Target, a DUF4258 domain-containing protein from the Terrabacteria group: MSEGPDYAELRRIFEAKQYVLTAHASSRAIERDIDDFEIEEAVLAGSVIEDYPDDKYSPSCLILGRTRRGRILHVHLCYPPTVKVITVYEPSPDEWESDLKTRKS

Starting binder, a nanobody (VHH): QVQLVESGGGLVQPGGSLRLSCAASGISYRILEMGWYRQAPGKQRELVARSELFAPTEYADSVKGRFTISRDNDKSTVYLQMNSLKPEDTAVYYCNIKQFDPGIGDLIESWGQGTQVTVSS

Predicted starting complex, target first:
């Protein structure tokens, strides 16, 4: 029974480059001109803004982070046994409040 | 297994409207993406509209302002409202979904059989 991500463990995994980009995430990153360093920067400086620990198919979370150049990204990734980035994008103000952490109703 | 059933296609005059529907059944995993693609004779299949669970909605440039994608998550159904139709919109329109399959660790893709849209006077 998962209680949510241990962010310190996620940070260690990203610092060690032991995460995996899914083929889907890689394809979307290319479409959106997001490179590997930006994904790493966003995760390492970011925070979990939504957590899906009870998704019986694949526990996952959504991370908001700012890259060193100031770009704001959302990173969707799954938990152990292998941390995989499912997708990455810049959040749209059309769908998120101004803090980019709270979904618009 | 996953089945996608498109409906709402047909023959319409230029300037007219159609609403496509795609109902999904047999879903095993979380749907992360639903979308519409089209293929005209002699051309490659192209993205028309994509609705993702998290990322912003995307439209092909040629349809922006005229087409609107929407979802009914309770019914696992995606819609495409097509307004101000042009002869250039004539194509077979395909529904597509992507689910995250944790067994393979990536998204898996399913396609509908397509519905013909013909814009002709």
């Amino acid at each position: 029974m998962s209680e949510g991500p241990d962010y310190a463990e996620l940070r260690r995994i990203f610092e060690a480059k032991q995460y995996v980009l899914t083929a889907h995430a890689s394809s979307r990153a290319i479409e959106r001109d997001i490179d590997d360093f930006e994904i790493e920067e966003a995760v390492l400086a970011g925070s979990v803004i939504e957590d899906y620990p009870d998704d019986k198919y694949s526990p996952s979370c959504l991370i908001l982070g700012r890259t060193r150049r100031g770009r704001i990204l959302h990173v969707h990734l799954c938990y152990p046994p292998t941390v995989k980035v499912i997708t990455v994008y810049e959040p749209s103000p059309d769908e998120w409040e101004s803090d980019l952490k709270t979904r618009k109703s | 297994q996953v089945q996608l059933v498109e409906s709402g296609g047909g023959l319409v005059q230029p300037g007219g409207s159609l609403r496509l529907s795609c109902a999904a059944s047999g879903i095993s995993y979380r749907i992360l993406e639903m979308g519409w693609y089209r293929q005209a004779p002699g051309k490659q299949r192209e993205l028309v509209a994509r609705s993702e669970l998290f990322a912003p909605t995307e439209y092909a440039d040629s349809v922006k302002g005229r087409f609107t994608i929407s979802r009914d998550n309770d019914k696992s159904t995606v819609y495409l409202q097509m307004n101000s139709l042009k002869p250039e919109d004539t194509a077979v329109y395909y529904c597509n979904i992507k689910q995250f399959d944790p067994g393979i660790g990536d998204l898996i893709e399913s396609w509908g059989q397509g519905t013909q849209v013909t814009v002709s006077s």

The starting nanobody uses all three CDRs, numbered here sequentially along the chain. CDR2 faces a charged helical patch, target R28, E31 and R32, and sets binder F54 among target Y52, L62, H76, Y89 and R103. CDR3 reaches from target T22, A23 and H24 to I86 and the loop holding D55, Y57 and S58, which CDR1 also touches.

Every structure and outcome here is a computed prediction, with nothing measured at the bench. Each mutant is made from, and compared with, the best design so far, called the template.

## Mutant 1

Under S28T+K98Y+D106L+L107F, predicted binding is worse. In CDR3, binder D106 rests on target T22 and A23 and hydrogen-bonds to the backbone of A23 and H24, whereas leucine cannot make those bonds and loses steady contact. That loss plausibly outweighs trading binder K98, close to the equally positive target R28, for a tyrosine against H24. Binder positions 28 and 107 keep their partners.

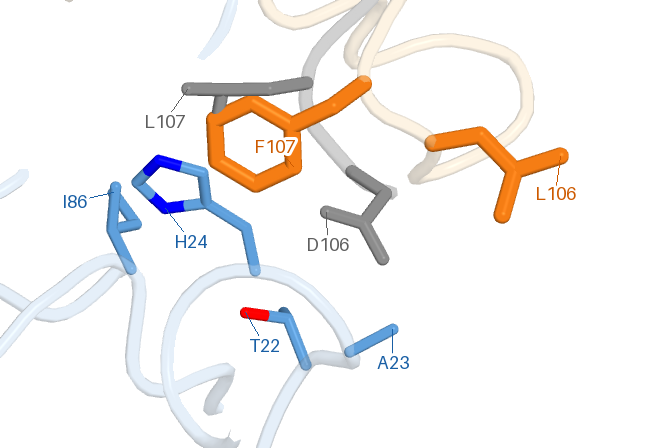
L107F and D106L near target T22, A23, H24 and I86, with old side chains gray, new ones orange and target residues blue. These views use one predicted model apiece and draw its polar contacts as dashes; the discussion ignores those that don't recur across predictions.

## Mutant 2

Y29W+R30T+L32V+R50K vs. the template: predicted to be far weaker. No reliable pose emerges, so only the old contacts offer clues. The edits alter binder Y29, which lies against target Y57, remove the salt bridge from binder R30 to target D55, and shorten binder R50, the partner of target E31. Any of them could contribute.

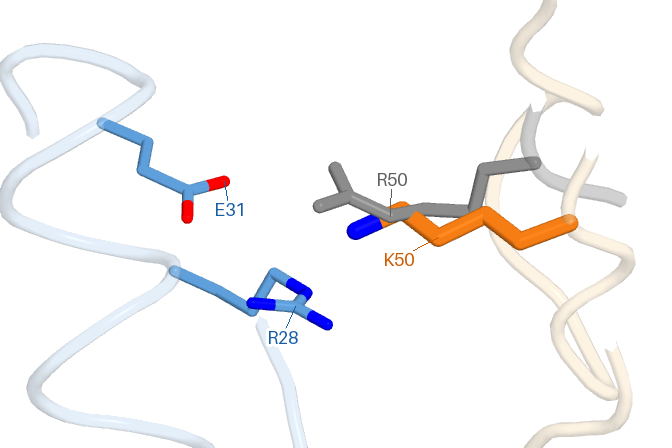
R50K beside target R28 and E31.

## Mutant 3

The binder bearing L53E+F54N+L107V is predicted to outperform the template and replaces it. In CDR2, N54 gives up most of the phenylalanine's packing, keeping target Y89 and adding a hydrogen bond to target R103. Binder E53 brings a complementary charge near that arginine, though with little contact, and V107 stays on target H24. A smaller, polar residue may suit position 54, but the edits share the credit.

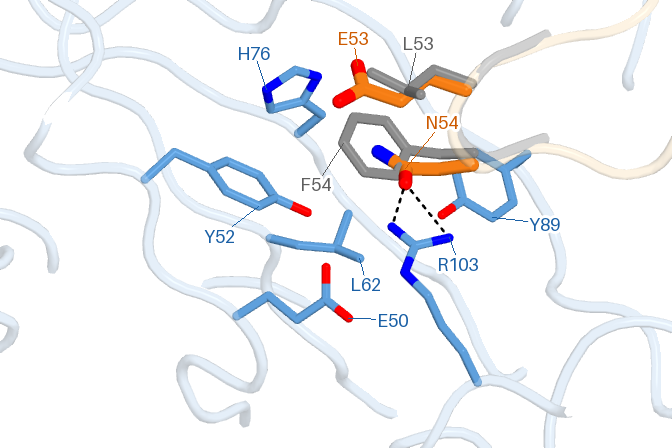
F54N and L53E among target E50, Y52, L62, H76, Y89 and R103.

## Mutant 4

Against the target, the Y29Q+R30H+R50N+P56I form is expected to perform worse than the template. Binder H30 loses arginine's contact with target Y52 and salt bridge to D55, while binder N50 loses the bridge to target E31. Both probably lack the reach and charge for these acids. Binder E52 also parts from target R28, and I56 simply takes proline's place on target S92.

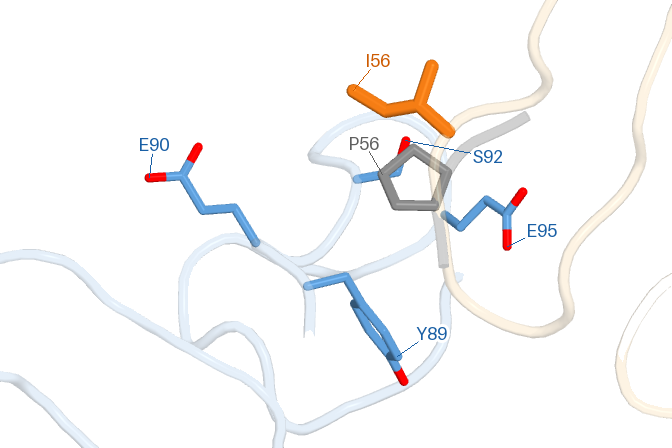
P56I near target Y89, E90, S92 and E95.

## Mutant 5

Under R50Y+P56L+E58K+G105Y, predicted binding is essentially unaffected, and the template stays. Binder Y50 packs and hydrogen-bonds with target R28 and E31, avoiding arginine's repulsion from the positive residues there. Binder Y105 reaches target S58, T82 and K84. However, reversing the charge at binder 58 costs a salt bridge to target R32, so gains and losses may cancel.

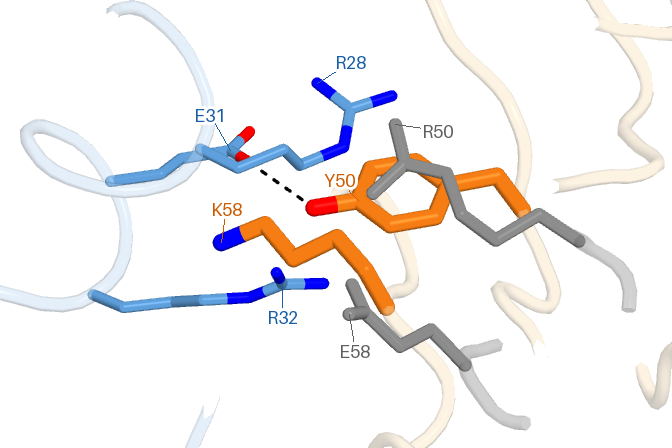
R50Y and E58K facing target R28, E31 and R32.

## Mutant 6

N54F+K98Y+G105V+V107D vs. the template: weaker in the prediction. Binder F54 recovers its broad packing around target Y52 and H76 but forfeits the hydrogen bond to R103. Binder D107 adds hydrogen bonds to target T22 and the H24 backbone, while its neighbor D106 stops packing on T22. The new contacts bring no net benefit, and no single edit can be blamed.

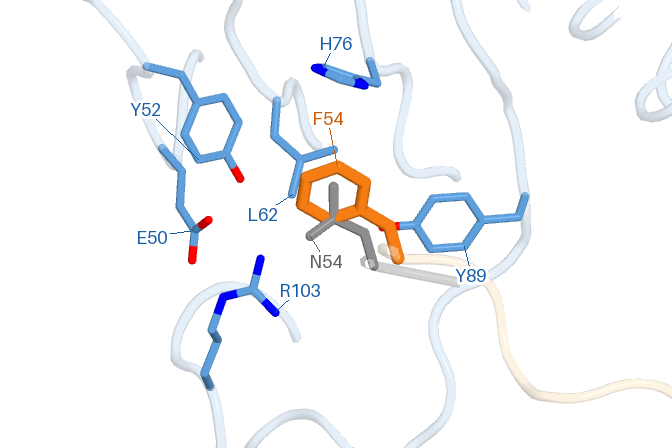
N54F among target E50, Y52, L62, H76, Y89 and R103.

## Mutant 7

The binder bearing L32F is predicted to underperform the template. This CDR1 leucine rests on target I86, and phenylalanine extends the contact to H24 and T87. Meanwhile binder R30 comes off target Y52, and binder P102 off target S58. The larger ring may be displacing its neighbors.

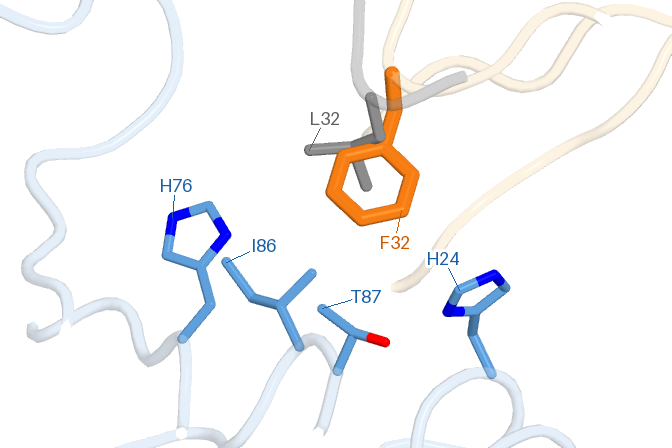
L32F beside target H24, H76, I86 and T87.

## Mutant 8

Against the target, the D106T form is modelled as performing worse than the template. Threonine keeps neither aspartate's packing on target T22 and A23 nor its hydrogen bonds to the A23 and H24 backbone. A carboxylate is well suited to exposed backbone NH groups near the start of a helix, which could explain why neither threonine nor leucine holds on here.

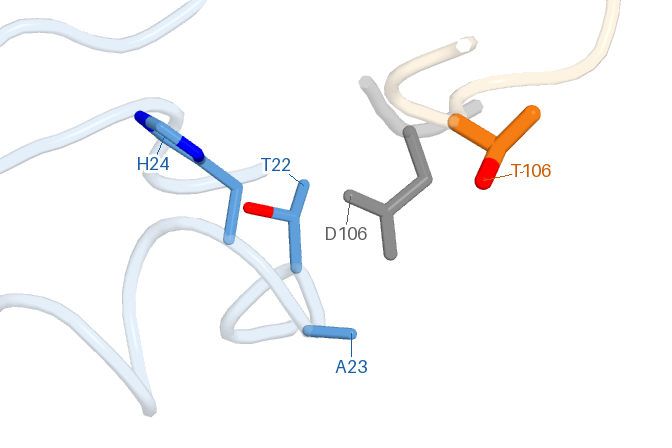
D106T next to target T22, A23 and H24.

## Mutant 9

Under R30A+N54D+F100Y+V107K, predicted binding is far worse, with no trustworthy pose. Alanine cannot keep binder R30's bridge to target D55. The other edits put charges at binder 54 and 107, where neutral residues met target Y89 and H24, and add a hydroxyl to the ring lying on target S58, C78 and I86. Their effects cannot be separated.

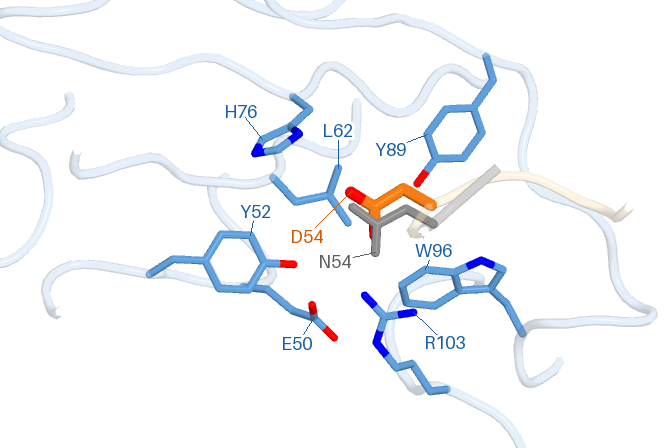
N54D, with the mutant laid onto the template's pose, near target E50, Y52, L62, H76, Y89, W96 and R103.

## Mutant 10

A55L+P56A+P102Y+V107I vs. the template: computed to be far weaker. Binder L55 and I107 keep their partners, target Y89 and H24, and binder Y102 spreads over target D55, Y57, S58 and C78. Binder A56 only grazes target S92, the bridge from binder E58 to target R32 breaks, and binder F100 leaves target S58. These changes do not obviously account for so large a drop.

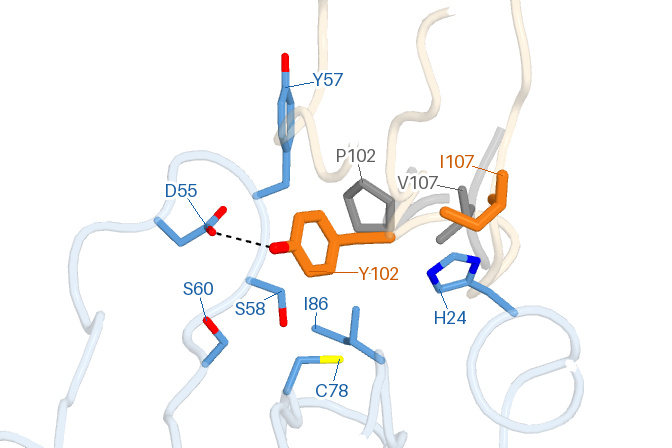
P102Y and V107I with target H24, D55, Y57, S58, S60, C78 and I86.

## Mutant 11

The binder bearing N54G is predicted to outperform the template and takes its place. Asparagine's contacts with target Y89 and R103 give way to hydrogen bonds from the glycine backbone to the backbone of target S92 and to E95 and W96. Having no side chain probably lets CDR2 approach this target loop closely, or bend as those bonds require.

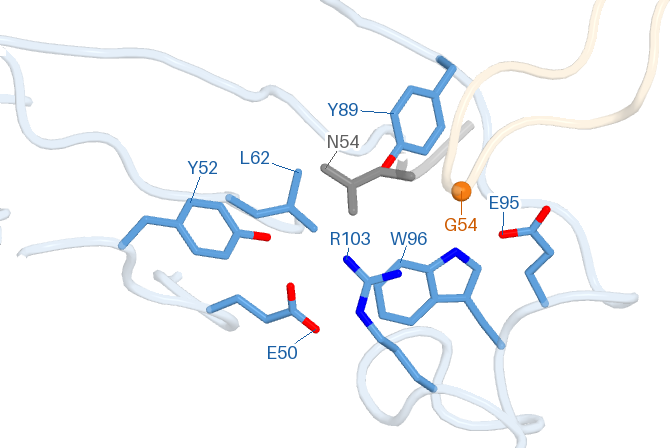
N54G amid target E50, Y52, L62, Y89, E95, W96 and R103.

## Mutant 12

Against the target, the D101G form is expected to do worse than the template. The CDR3 aspartate has no lasting target contact, and glycine only brushes target S58. Nearby, binder P102 leaves target D55 as binder F100 and R30 engage it, and binder G105 loses a backbone hydrogen bond to target K84. This mixed exchange gives no clear cause, though a change in loop shape is plausible.

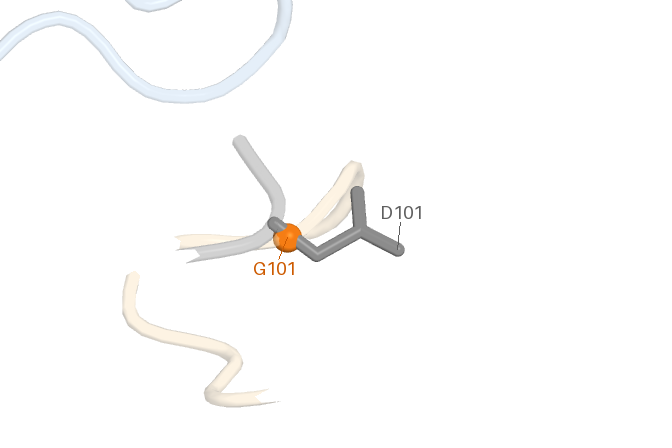
D101G, with no target residue close enough to be drawn.

## Mutant 13

Under P56Y+F100Y+D101G+P102G, predicted binding is better, and this becomes the template. Where proline met only target S92, binder Y56 lies along E90, P91, S92 and P93. Binder Y100 keeps target I86 and exchanges C78 for the more polar D55 and S58, which suit a hydroxyl-bearing ring. The two glycines make little contact but may let CDR3 settle around it. D101G was unfavorable alone, so its companions either outweigh it or change its effect.

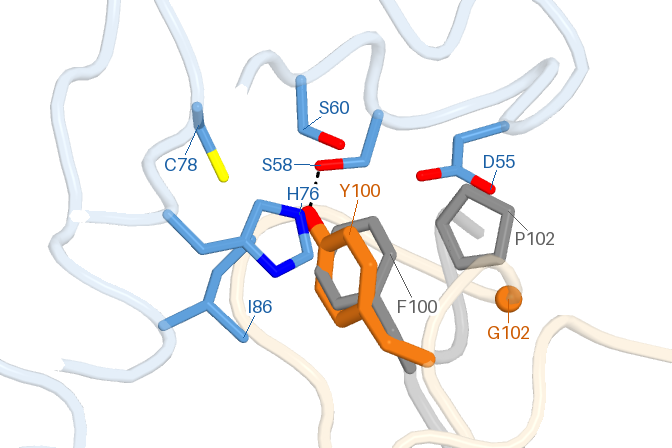
F100Y and P102G near target D55, S58, S60, H76, C78 and I86.

## Mutant 14

A55P vs. the template: far weaker by prediction. Binder A55 sits on target Y89, but proline lands on E95 and W96 instead, and binder E52 loses its hydrogen bonds to target H24 and T87. Proline restricts the backbone directly after G54, so it probably distorts the CDR2 turn.

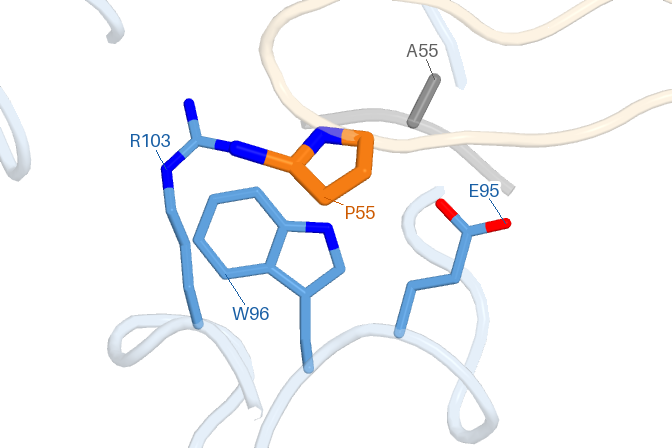
A55P, with the old binder laid onto the new pose, beside target E95, W96 and R103.

## Mutant 15

The binder bearing G54F+Y56P+Y100F+G101D is predicted to underperform the template by a wide margin. These returns to starting residues shift the pose. Binder F54 packs around target Y52 and H76 in place of glycine's backbone bonds, P56 covers less of the target's E90 to P93 stretch, and F100 moves to target T22. Binder E52 again loses target H24 and T87, so both loops appear to be seated differently.

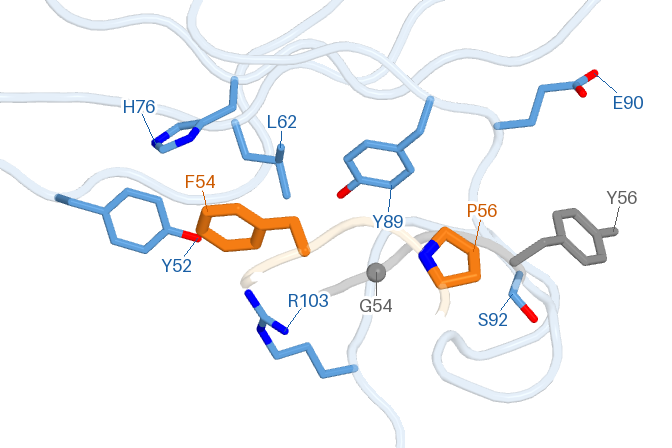
G54F and Y56P with target Y52, L62, H76, Y89, E90, S92 and R103.

## Mutant 16

Against the target, the E52G+G54L+Y56T+Y100K form is predicted to perform far worse than the template. Glycine removes binder E52's links to target H24, T87 and R32, and both interface tyrosines go. The nanobody adopts a different pose, with binder L54 on target V20, T56 out of contact and K100 just reaching target D36. Too many anchors probably vanish at once to hold the original arrangement.

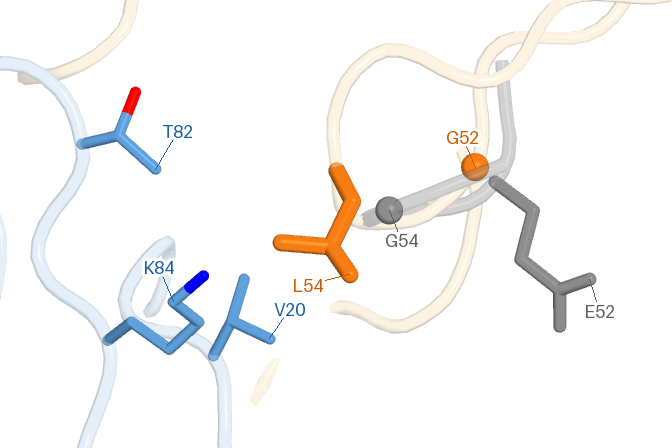
G54L and E52G, with the old binder laid onto the new pose, near target V20, T82 and K84.

## Mutant 17

Under G54F+Y56P+K98Y+V107L, predicted binding is worse. Binder F54 again trades backbone bonds for packing, P56 holds only target S92, and binder E52 lets go of target H24 and T87. In CDR3, Y98 stays on target H24 without lysine's repulsion from R28, and L107 adds target I86. Whatever these contribute, it seems too little to offset the CDR2 losses.

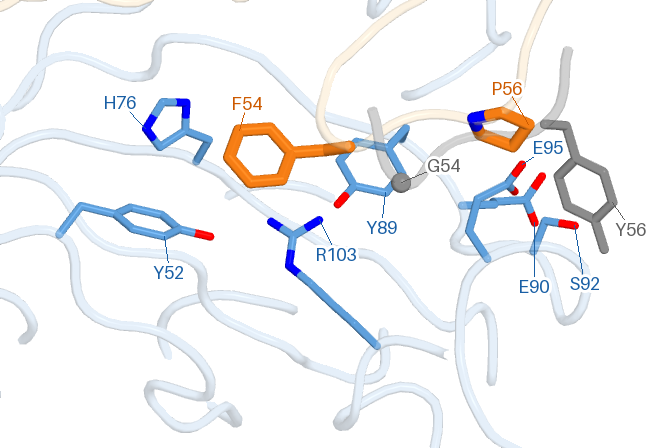
G54F and Y56P near target Y52, H76, Y89, E90, S92, E95 and R103.

## Mutant 18

G54F vs. the template: predicted to be far weaker. Binder F54 packs on target Y52 and H76 and makes a backbone hydrogen bond to Y89, but the bonds to S92, E95 and W96 disappear. The pose shifts, parting binder E52 from target H24, binder E53 from target R103 and binder R30 from target Y52. With the edit isolated, the likely reading is that bulk here prevents the close seating that glycine allows.

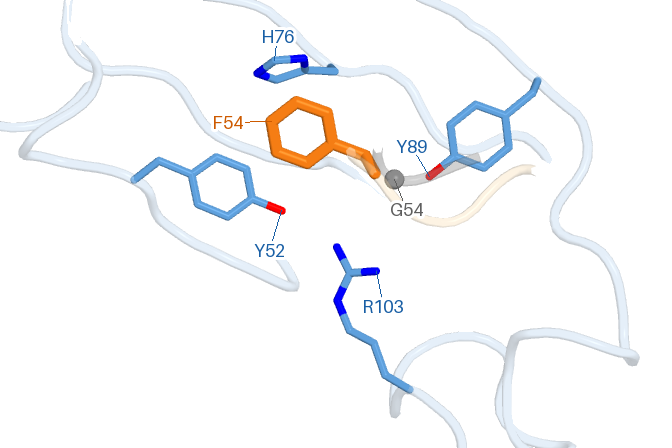
G54F, with the old binder laid onto the new pose, beside target Y52, H76, Y89 and R103.

## What the target favors

The best design is mutant 13, which carries L53E+F54G+P56Y+F100Y+D101G+P102G+L107V relative to the start. It is predicted to bind far better than the starting nanobody, with a confidently modelled interface.

Its sequence: QVQLVESGGGLVQPGGSLRLSCAASGISYRILEMGWYRQAPGKQRELVARSEEGAYTEYADSVKGRFTISRDNDKSTVYLQMNSLKPEDTAVYYCNIKQYGGGIGDVIESWGQGTQVTVSS

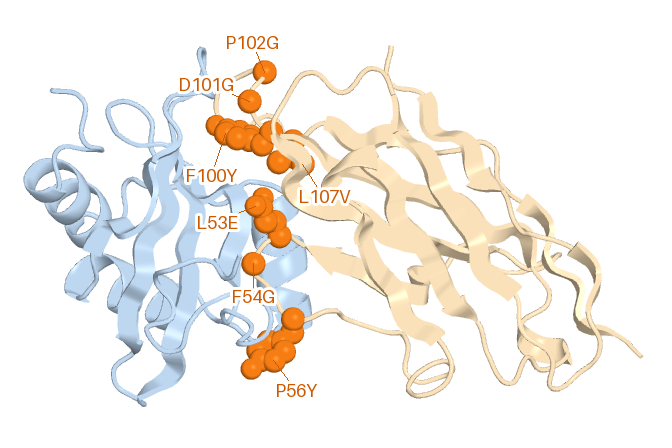
The whole final complex, with the target pale blue, the binder pale orange and side chains that differ from the start as orange spheres.

The predictions favor a CDR2 that lies close against the target's Y89 to W96 stretch. The firmest evidence is for glycine at binder 54, bonding through its backbone, and for alanine over proline at 55. Tyrosine at binder 56 covers the adjoining target loop, though it arrives alongside other edits. Acidic side chains complement the target's arginines: binder E33 pairs with target R28, E52 and E58 with R32, and E53 with R103. Binder E52 also hydrogen-bonds to target H24 and T87, links that weaker mutants often lose.

Elsewhere, the models favor leucine over phenylalanine at binder 32, on target I86, and aspartate over threonine at binder 106. The best design also has a tyrosine at 100 spanning target D55, S58 and I86, followed by two glycines, and a compact valine at 107 on target H24. Its R30 rests on target Y52 and its R50 bridges to target E31. None of these last positions is shown to help on its own.

The predictions argue against bulk at binder 54, proline at 55, glycine at 101 without its companion edits, and stripping several charged anchors together. On this surface, a larger side chain that touches more of the target often gives weaker predicted binding, apparently because it unseats the contacts around it.